The target was a threonine transporter from Bacillales.

Target sequence: MNTNKNDKEHITFNTPFELGLRALTILSAISPSSLDVQRLLFYDYLIIYSSDIKNGPPSIHPHTPHRSGGLIIRRKILQEGLNIMYSKSLLDIVYDHNGITYKSSELTLPFLKLINSNYLTRLQVNTKWITEQFSAYSNDELKNYIDSNLVKWGGEFDYEYLIRGEEKE

Starting minibinder sequence: DEERKRKILMAIDNAKYILEDSDVNTSFLDKIANTGEIDKLKNYMAFFSVFLDEIFKLLREKEAQ

Backbone model:
Amino acid sequence: MNTNKNDKEHITFNTPFELGLRALTILSAISPSSLDVQRLLFYDYLIIYSSDIKNGPPSIHPHTPHRSGGLIIRRKILQEGLNIMYSKSLLDIVYDHNGITYKSSELTLPFLKLINSNYLTRLQVNTKWITEQFSAYSNDELKNYIDSNLVKWGGEFDYEYLIRGEEKE
Amino acid sequence: DEERKRKILMAIDNAKYILEDSDVNTSFLDKIANTGEIDKLKNYMAFFSVFLDEIFKLLREKEAQ
């Protein structure tokens, strides 16, 4: 059922709808707190590639060698998803002097419960695990965690580079 | 314009995947995939808006009960 996907799966899973839906799941899990777009993007990355993390649950998306590059592109797409979710009252925006943050609305959880699909259930399991693991991290700490692990998470693709890098001493 | 329709058809397939095994009846997605209905959608974001409106309509129907 879920095994007949091709390269379109990566593109399909990262449209404004998918990123917006995953953002709703994140916001629901950390309610009543709010998060900025950067935090949502980092959580989304860790949730869909959670098996890269020690003791992490199975990843939602297939692993790709260039998944960190997708992170940069996904920021704009995530913003588009948040905007349309907001237009339907599926999340609230919190404004302060430091910027814009997002939180669940009264409709977020009922909306997610209506869907109640296998995909959403897997997403919710991973979301709970990730948000609990990193709840004490600042945005900078989370960014540093991701940055420090990028090579490891793409390391199989970079084997040729690592061998050549040893010779450059 | 063929790229616009292709992107919308891909979005419909993805929506069906996300809603698989859910209680949501996805027949409205098949109706949108009809050539006449898909021609009315200016872009992917228009589809996304229609999709959310249909889901939101179902939510209101459940809350009314």
């Amino acid at each position: 059922m879920n095994t007949n996907k091709n390269d379109k799966e990566h593109i399909t899973f990262n449209t404004p709808f998918e990123l917006g839906l995953r953002a709703l799941t994140i916001l629901s899990a950390i309610s009543p707190s709010s998060l900025d777009v950067q935090r949502l993007l980092f959580y989304d990355y860790l949730i869909i590639y959670s098996s890269d993390i020690k003791n992490g649950p199975p990843s939602i998306h297939p692993h790709t060698p260039h998944r960190s590059g997708g992170l940069i592109i996904r920021r704009k797409i995530l913003q588009e998803g948040l905007n349309i979710m907001y237009s339907k009252s599926l999340l609230d925006i919190v404004y302060d002097h430091n910027g814009i943050t997002y939180k669940s609305s009264e409709l977020t959880l009922p909306f997610l419960k209506l869907i109640n699909s296998n995909y959403l259930t897997r997403l919710q399991v991973n979301t709970k695990w990730i948000t609990e693991q990193f709840s004490a991290y600042s945005n900078d700490e989370l960014k540093n965690y991701i940055d420090s692990n990028l090579v490891k998470w793409g390391g199989e693709f970079d084997y040729e580079y690592l061998i050549r890098g040893e010779e450059k001493e | 314009d063929e790229e616009r329709k292709r992107k919308i058809l891909m979005a419909i397939d993805n929506a069906k995947y996300i809603l698989e095994d859910s209680d949501v009846n996805t027949s409205f997605l098949d109706k949108i995939a009809n050539t006449g209905e898909i021609d009315k959608l200016k872009n992917y974001m228009a589809f996304f808006s229609v999709f959310l409106d249909e889901i939101f309509k179902l939510l209101r129907e459940k809350e009314a009960q």

All structures and binding changes were computed, not measured, and reflect how a structure prediction model judged each variant's interface.

The first candidate introduced E20S/S22E into a loop of the starting binder, where Glu20 grazed target Ser117 and Asn118, and Ser22 rested against target Ser117. The modelled interaction became much weaker. The binder could not be placed with confidence, so neither mutation could be singled out, and the starting design remained the current lead.

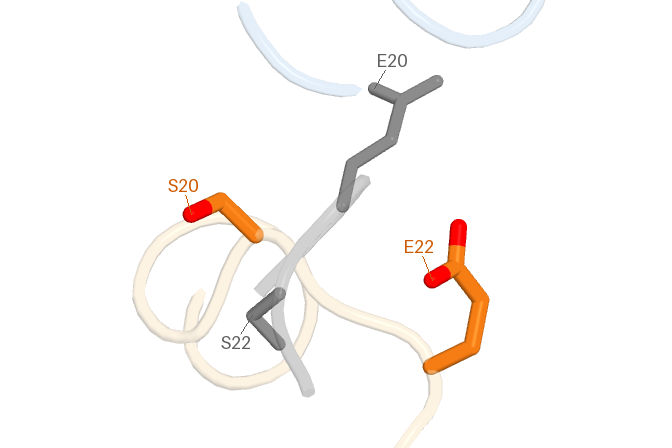
E20S/S22E, with the old binder overlaid on the new pose, old side chains in gray and new ones in orange; target residues, blue in close-ups, are too distant to be drawn. Dashes in these pictures mark polar contacts in a single prediction; the description keeps to bonds found in a majority of the models.

The next candidate, S22L, changed only the binder serine lying against target Ser117. It was predicted to bind more weakly than the current lead and was set aside. No reliable pose emerged, although one inference is that this loop position suits a small polar residue better than a bulky hydrophobic one.

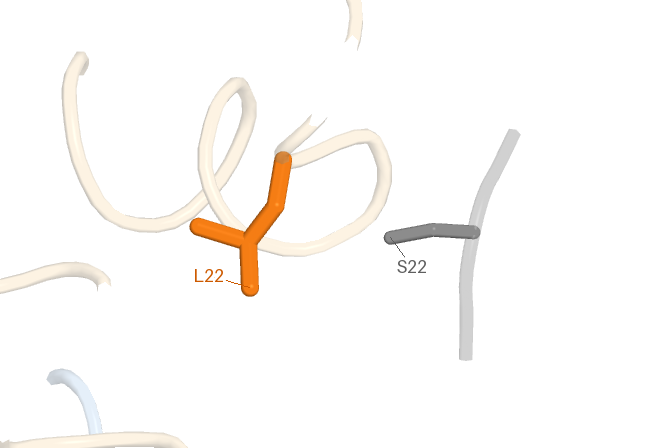
S22L, with the old binder overlaid on the new pose and no target residue near enough to draw.

F56L replaced a phenylalanine in binder helix 4 that contacted target Leu107. This candidate far outperformed the starting design in silico and became the current lead. Leu56 lay against target Lys88 and Leu90 instead, suggesting that the smaller aliphatic side chain fitted a neighbouring patch better than the ring did. The gain came despite the loss of a hydrogen bond from binder Asn14 to the backbone of target Thr12.

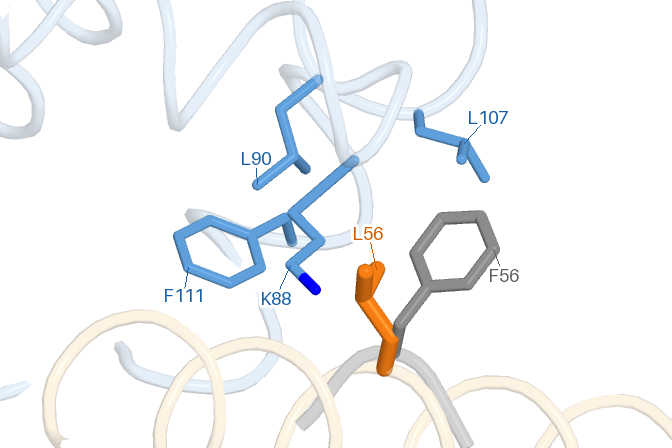
F56L with target Lys88, Leu90, Leu107 and Phe111.

In binder helix 1, N14I replaced an asparagine that hydrogen-bonded to target Glu18. Predicted binding fell sharply, and the mutation was dropped. Ile14 touched target Thr12 and Glu18, but its side chain could not hydrogen-bond, probably leaving the carboxylate poorly satisfied. Binder Ser22, Phe48 and Leu59 also lost contact with target Ser117, Thr15 and Leu114, respectively.

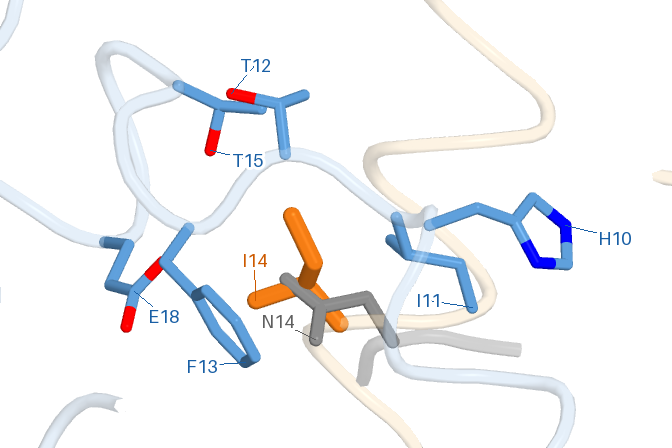
N14I with target His10, Ile11, Thr12, Phe13, Thr15 and Glu18.

F51L altered a residue of binder helix 4 that leaned on target Phe17. The modelled interaction grew stronger, and F51L joined F56L in the current lead. Leu51 still met target Phe17, while binder Leu56 gained contact with target Phe111 and binder Ile18 lost contact with target Leu21. A smaller hydrophobic residue may have let the helix settle more comfortably against the target's aromatic rings.

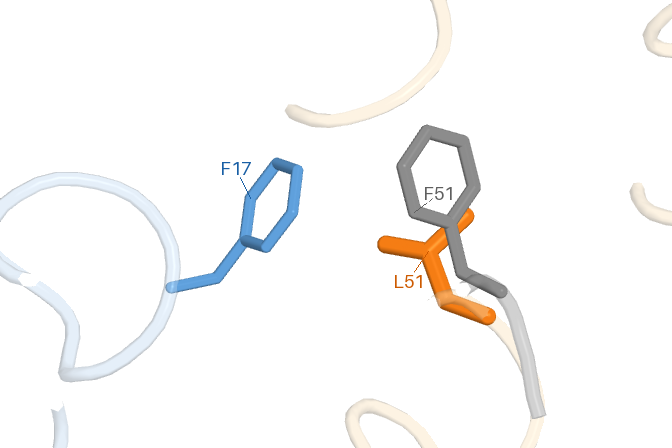
F51L beside target Phe17.

N14F/F48L changed both contacting helices. Binder Asn14 had touched target Phe13 and hydrogen-bonded to Glu18, while binder Phe48 had covered target Thr15, Pro16 and Phe17. The candidate greatly underperformed the current lead in silico. Phe14 met target Phe17, Glu18 and Tyr119, and Leu48 met target Pro16, Phe17 and Ile84. The binder loop gained hydrogen bonds to target Asn116, but binder Ile18 lost its contacts with target Glu18, Ser117 and Tyr119. The new ring may have displaced Ile18, although the effects of the two mutations could not be separated.

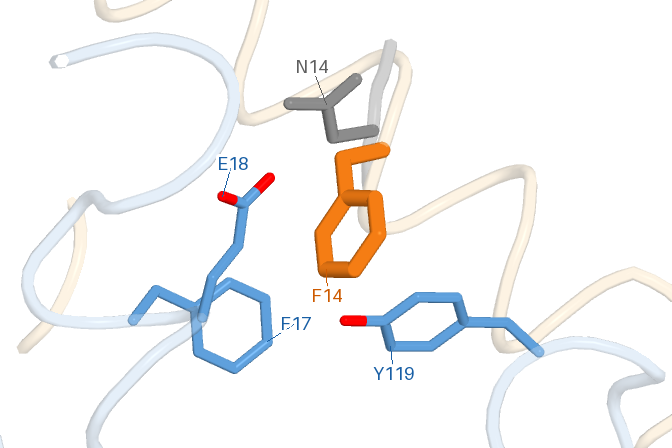
N14F with target Phe17, Glu18 and Tyr119, the old binder overlaid on the new pose.

I55Y placed a tyrosine in binder helix 4, where isoleucine had contacted target Phe111. Weaker binding was predicted, so isoleucine stayed. Tyr55 reached target Leu114 and Ile115 as well as Phe111, but binder Leu59, Ser22 and Leu56 lost their respective contacts with those same residues. The large ring appeared to gain its packing at its neighbours' expense.

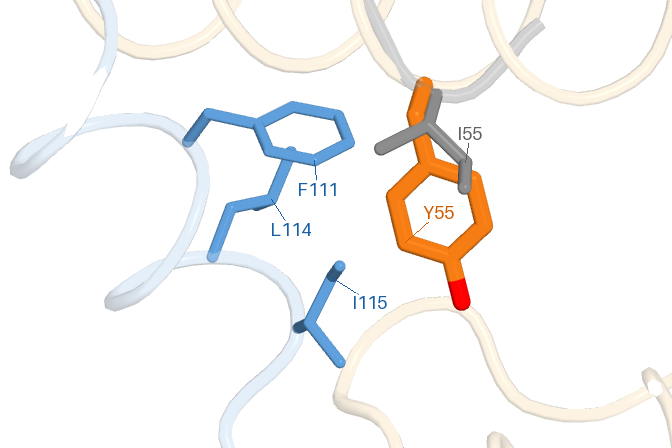
I55Y with target Phe111, Leu114 and Ile115.

D23F changed a binder loop residue that lay against target Leu114 and shared a main-chain hydrogen bond with it. The modelled interaction was far weaker than that of the current lead. The pose was too uncertain for contacts to explain the loss, though aspartate may have supported a loop shape that phenylalanine could not.

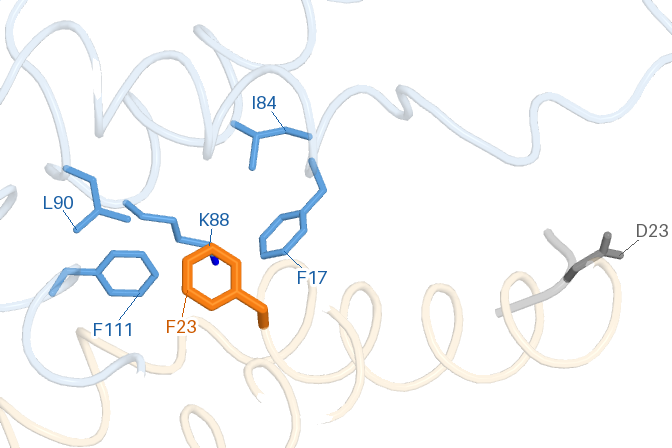
D23F with target Phe17, Ile84, Lys88, Leu90 and Phe111, the old binder overlaid on the new pose.

With F48K, lysine replaced the binder ring spanning target Thr15, Pro16 and Phe17. The candidate underperformed in silico and was not kept. Lys48 retained contact with target Phe17 and formed a salt bridge with Glu18, and binder Tyr17 gained a hydrogen bond to target Arg122. However, binder Ile18, Ser49 and Leu52 lost contacts with target Phe17, Lys88 and Ile84, respectively. The new polar interactions apparently did not repay the loss of aromatic packing.

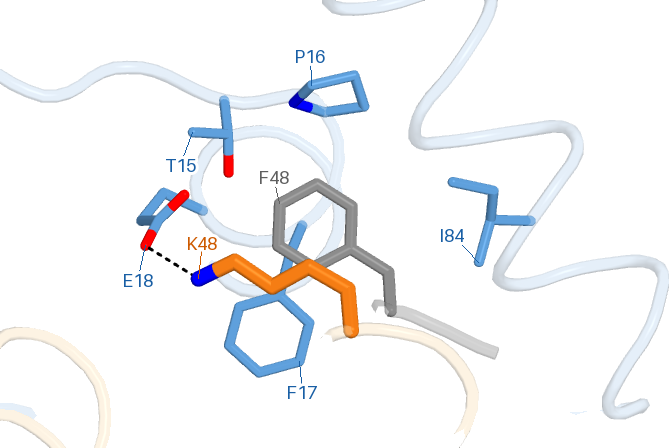
F48K with target Thr15, Pro16, Phe17, Glu18 and Ile84.

D21G/L58Q replaced binder Asp21, a loop residue hydrogen-bonded to target Asn118, and binder Leu58, which only brushed target Leu114 from helix 4. This candidate was predicted to bind more tightly, and both mutations entered the current lead. Neither new residue made much contact. Instead, binder Glu20 gained a main-chain hydrogen bond with target Asn118, binder Ser22 bonded to the backbone of target Ile115, and binder Met10 reached target Thr12. Glycine's conformational freedom may have helped the loop align with the target backbone, but a contribution from Gln58 could not be excluded.

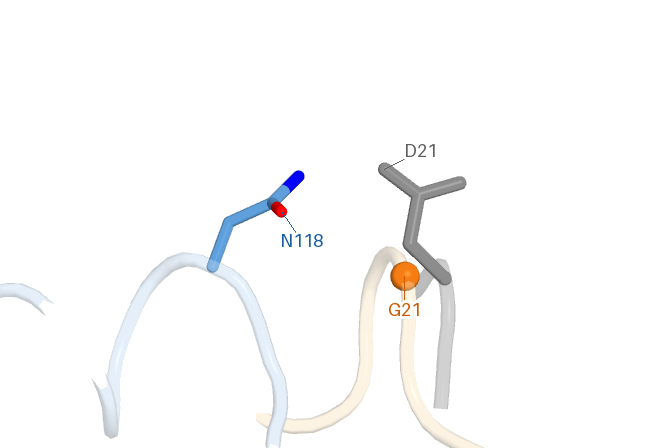
D21G beside target Asn118.

The next candidate carried N14Y/L56E. In the current lead, binder Asn14 hydrogen-bonded to target Thr15, Glu18 and the Thr12 backbone, and binder Leu56 nestled against target Lys88, Leu90 and Phe111. The modelled interaction weakened greatly. The pose shifted, leaving Tyr14 resting on target Thr15 without those bonds and Glu56 with no consistent partner. Either the loss of the polar network or a charge facing a largely hydrophobic patch could have been responsible.

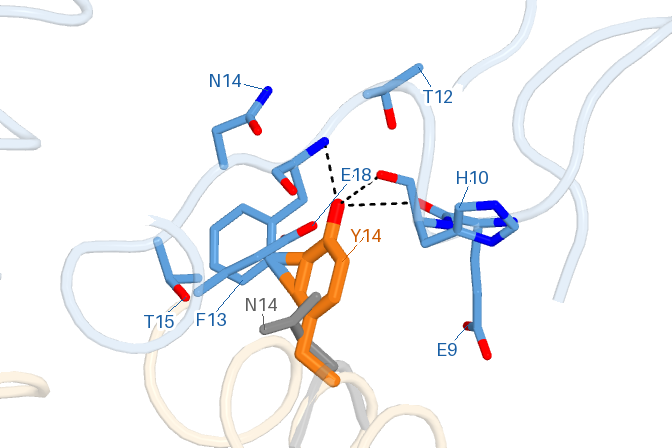
N14Y with nearby target residues, including Thr12, Phe13, Thr15 and Glu18.

S49A removed a hydroxyl in binder helix 4 that hydrogen-bonded to target Lys88. Predicted binding was essentially unchanged, and the current lead was retained. Ala49 only skimmed target Ile84 and Lys88. The bond therefore seemed dispensable, perhaps because binder Asp53 already formed a salt bridge with the same lysine.

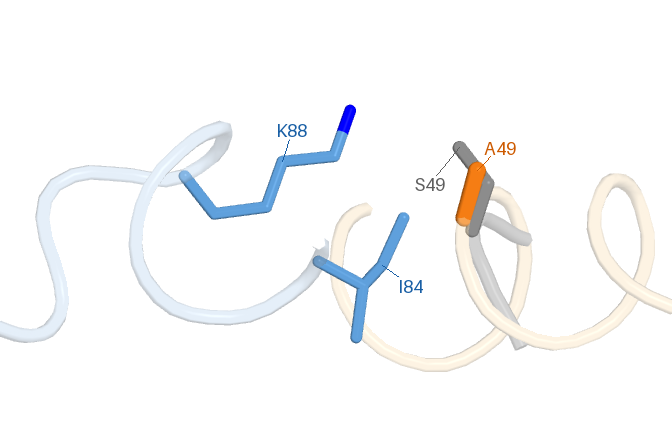
S49A with target Ile84 and Lys88.

M10N/E20S altered binder Met10, which touched target Thr12 from helix 1, and binder Glu20, whose backbone bonded to that of target Asn118. In silico, the candidate roughly matched the current lead and did not replace it. Both contacts survived, and binder Ala15 gained one with target Phe17. A main-chain bond can tolerate different side chains, which plausibly explained the tolerance at position 20. It also pointed to S22E as the likelier problem in the first candidate, although the backgrounds differed.

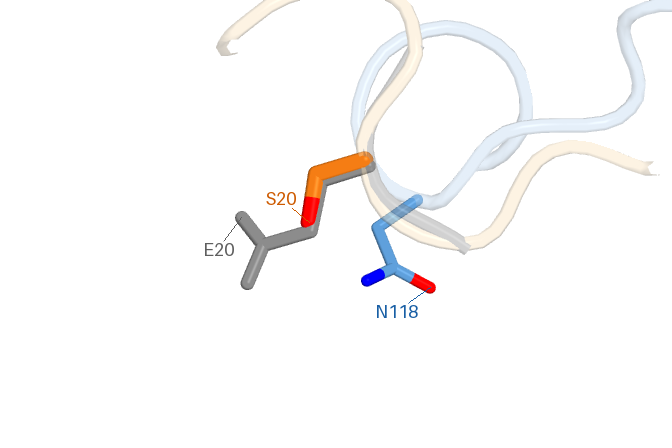
E20S beside target Asn118.

In S22Y/L56D, tyrosine replaced the binder serine that touched target Ile115 and Ser117 and bonded to the Ile115 backbone, while aspartate replaced the leucine facing target Lys88, Leu90 and Phe111. Binding was predicted to be far weaker than for the current lead. No trustworthy pose was available to apportion the loss. It was nevertheless consistent with the earlier results for larger residues at binder position 22 and an acidic residue at position 56.

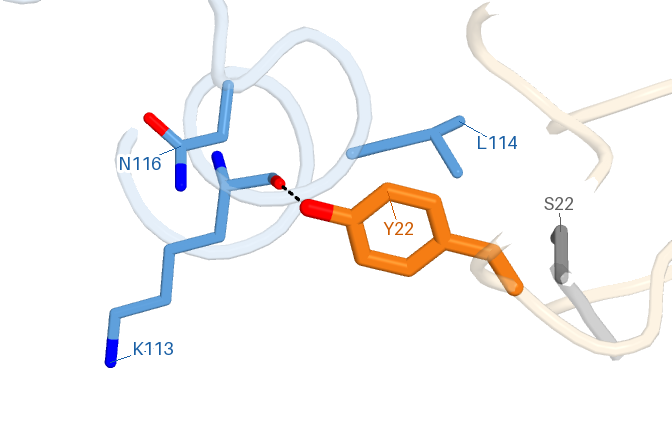
S22Y with target Lys113, Leu114 and Asn116, the old binder overlaid on the new pose.

L51D put an aspartate in binder helix 4 where leucine had contacted target Phe17. This candidate fell far below the current lead in silico, and its placement on the target was uncertain. Since both phenylalanine and leucine had supported a defined complex, the position probably needed a hydrophobic side chain. Burying a carboxylate is costly, and aspartate also tends to destabilize helices.

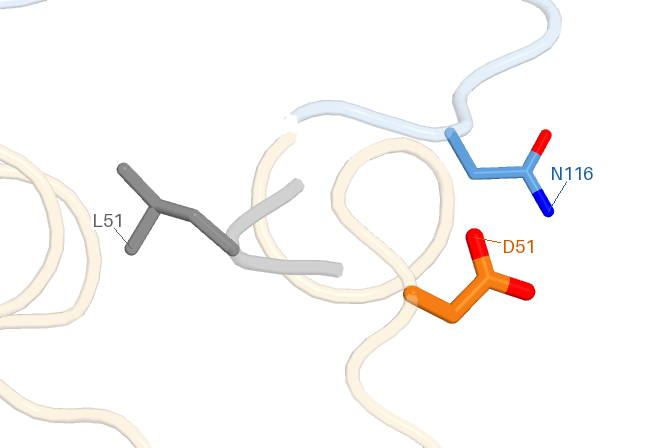
L51D with target Asn116, the old binder overlaid on the new pose.

Y44T/S49D changed two residues of binder helix 4: Tyr44, which lay on target Pro16, and Ser49, which hydrogen-bonded to target Lys88. The modelled interaction stayed about as strong, and the pair was not carried forward. Thr44 had no persistent contact, Asp49 formed a salt bridge with target Lys88, and binder Asp23 gained a main-chain bond with target Ile115. Either the gains offset the lost packing or neither position mattered much.

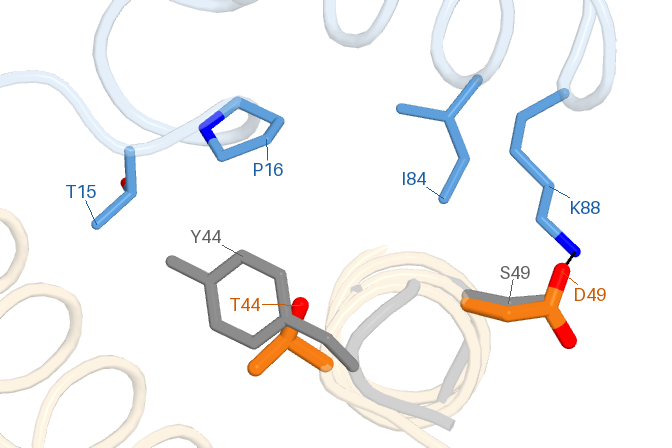
Y44T/S49D with target Thr15, Pro16, Ile84 and Lys88.

N14R/E20L replaced the binder asparagine bonded to target Thr12, Thr15 and Glu18, along with the loop glutamate whose backbone paired with target Asn118. There was no appreciable change in predicted binding, so the current lead stood. Arg14 lay along target Phe13 and Thr15, formed a salt bridge with Glu18 and hydrogen-bonded to His61, while binder Leu20 preserved the main-chain bond. Unlike isoleucine, phenylalanine or tyrosine at position 14, arginine kept a polar interaction with target Glu18, which may explain why it was tolerated.

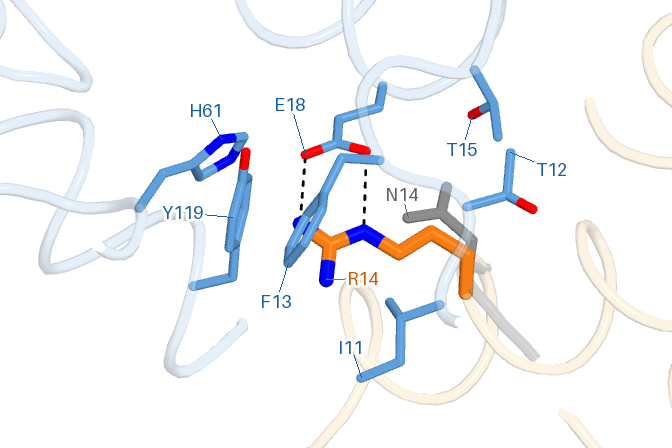
N14R with target Ile11, Thr12, Phe13, Thr15, Glu18, His61 and Tyr119.

L59I moved the branch point of a side chain in binder helix 4 that contacted target Pro110 and Leu114. The candidate performed on a par with the current lead in silico and was not adopted. Ile59 kept both contacts and added target Phe111, which binder Leu56 gave up, while binder Leu52 reached target Leu90. Hydrophobic packing seemed to have been redistributed with little net effect.

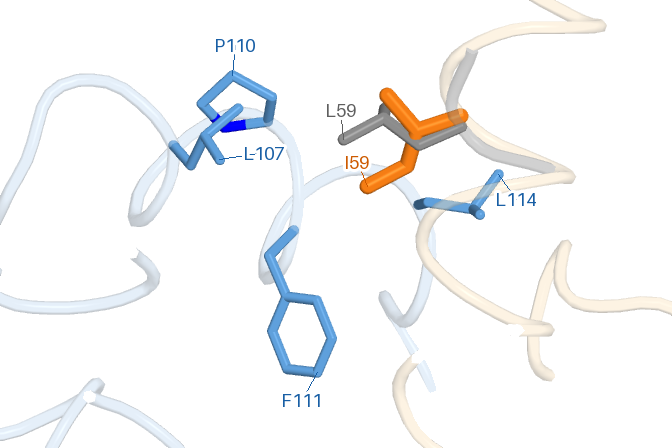
L59I with target Leu107, Pro110, Phe111 and Leu114.

The best design overall carried D21G/F51L/F56L/L58Q. It had a confidently modelled interface and was predicted to bind far more tightly than the starting design.

Final minibinder sequence: DEERKRKILMAIDNAKYILEGSDVNTSFLDKIANTGEIDKLKNYMAFFSVLLDEILKQLREKEAQ

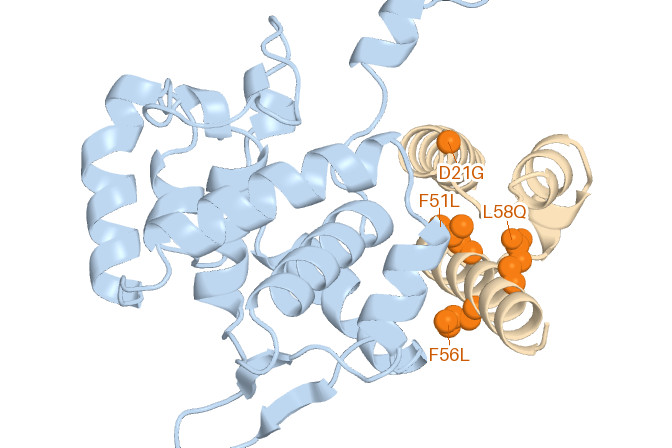
The whole final complex, with the target in pale blue, the binder in pale orange and the side chains changed by D21G/F51L/F56L/L58Q as orange spheres.

Taken together, the predictions favored a hydrophobic face on binder helix 4, formed by Phe48, Leu51, Leu52, Ile55, Leu56 and Leu59, covering the target surface around Phe17, Ile84, Leu90, Phe111 and Leu114. Size mattered as well as chemistry: leucine was preferred to phenylalanine at binder positions 51 and 56, and isoleucine to tyrosine at 55, whereas no candidate that replaced Phe48 did as well. Beside this face, binder Asp53 paired with target Lys88, and in helix 1, binder Tyr17, Ile18 and Leu19 extended the packing over target Phe17, Ile115 and Tyr119. These residues, like binder Leu52, were never varied.

On the polar side, the predictions favored a partner for target Glu18 at binder position 14, either asparagine or, in one paired candidate, arginine. They also favored a binder loop that hydrogen-bonded to the target backbone between Leu114 and Asn118, with a small serine at 22, aspartate at 23 and possibly glycine at 21. Binder positions 10, 20, 44 and 49 tolerated the substitutions tried. The changes to avoid, by these predictions, were charge within the hydrophobic face, hydrophobic or aromatic residues at 14, and bulky side chains at 22 or 23, although some of that evidence came only from paired mutations.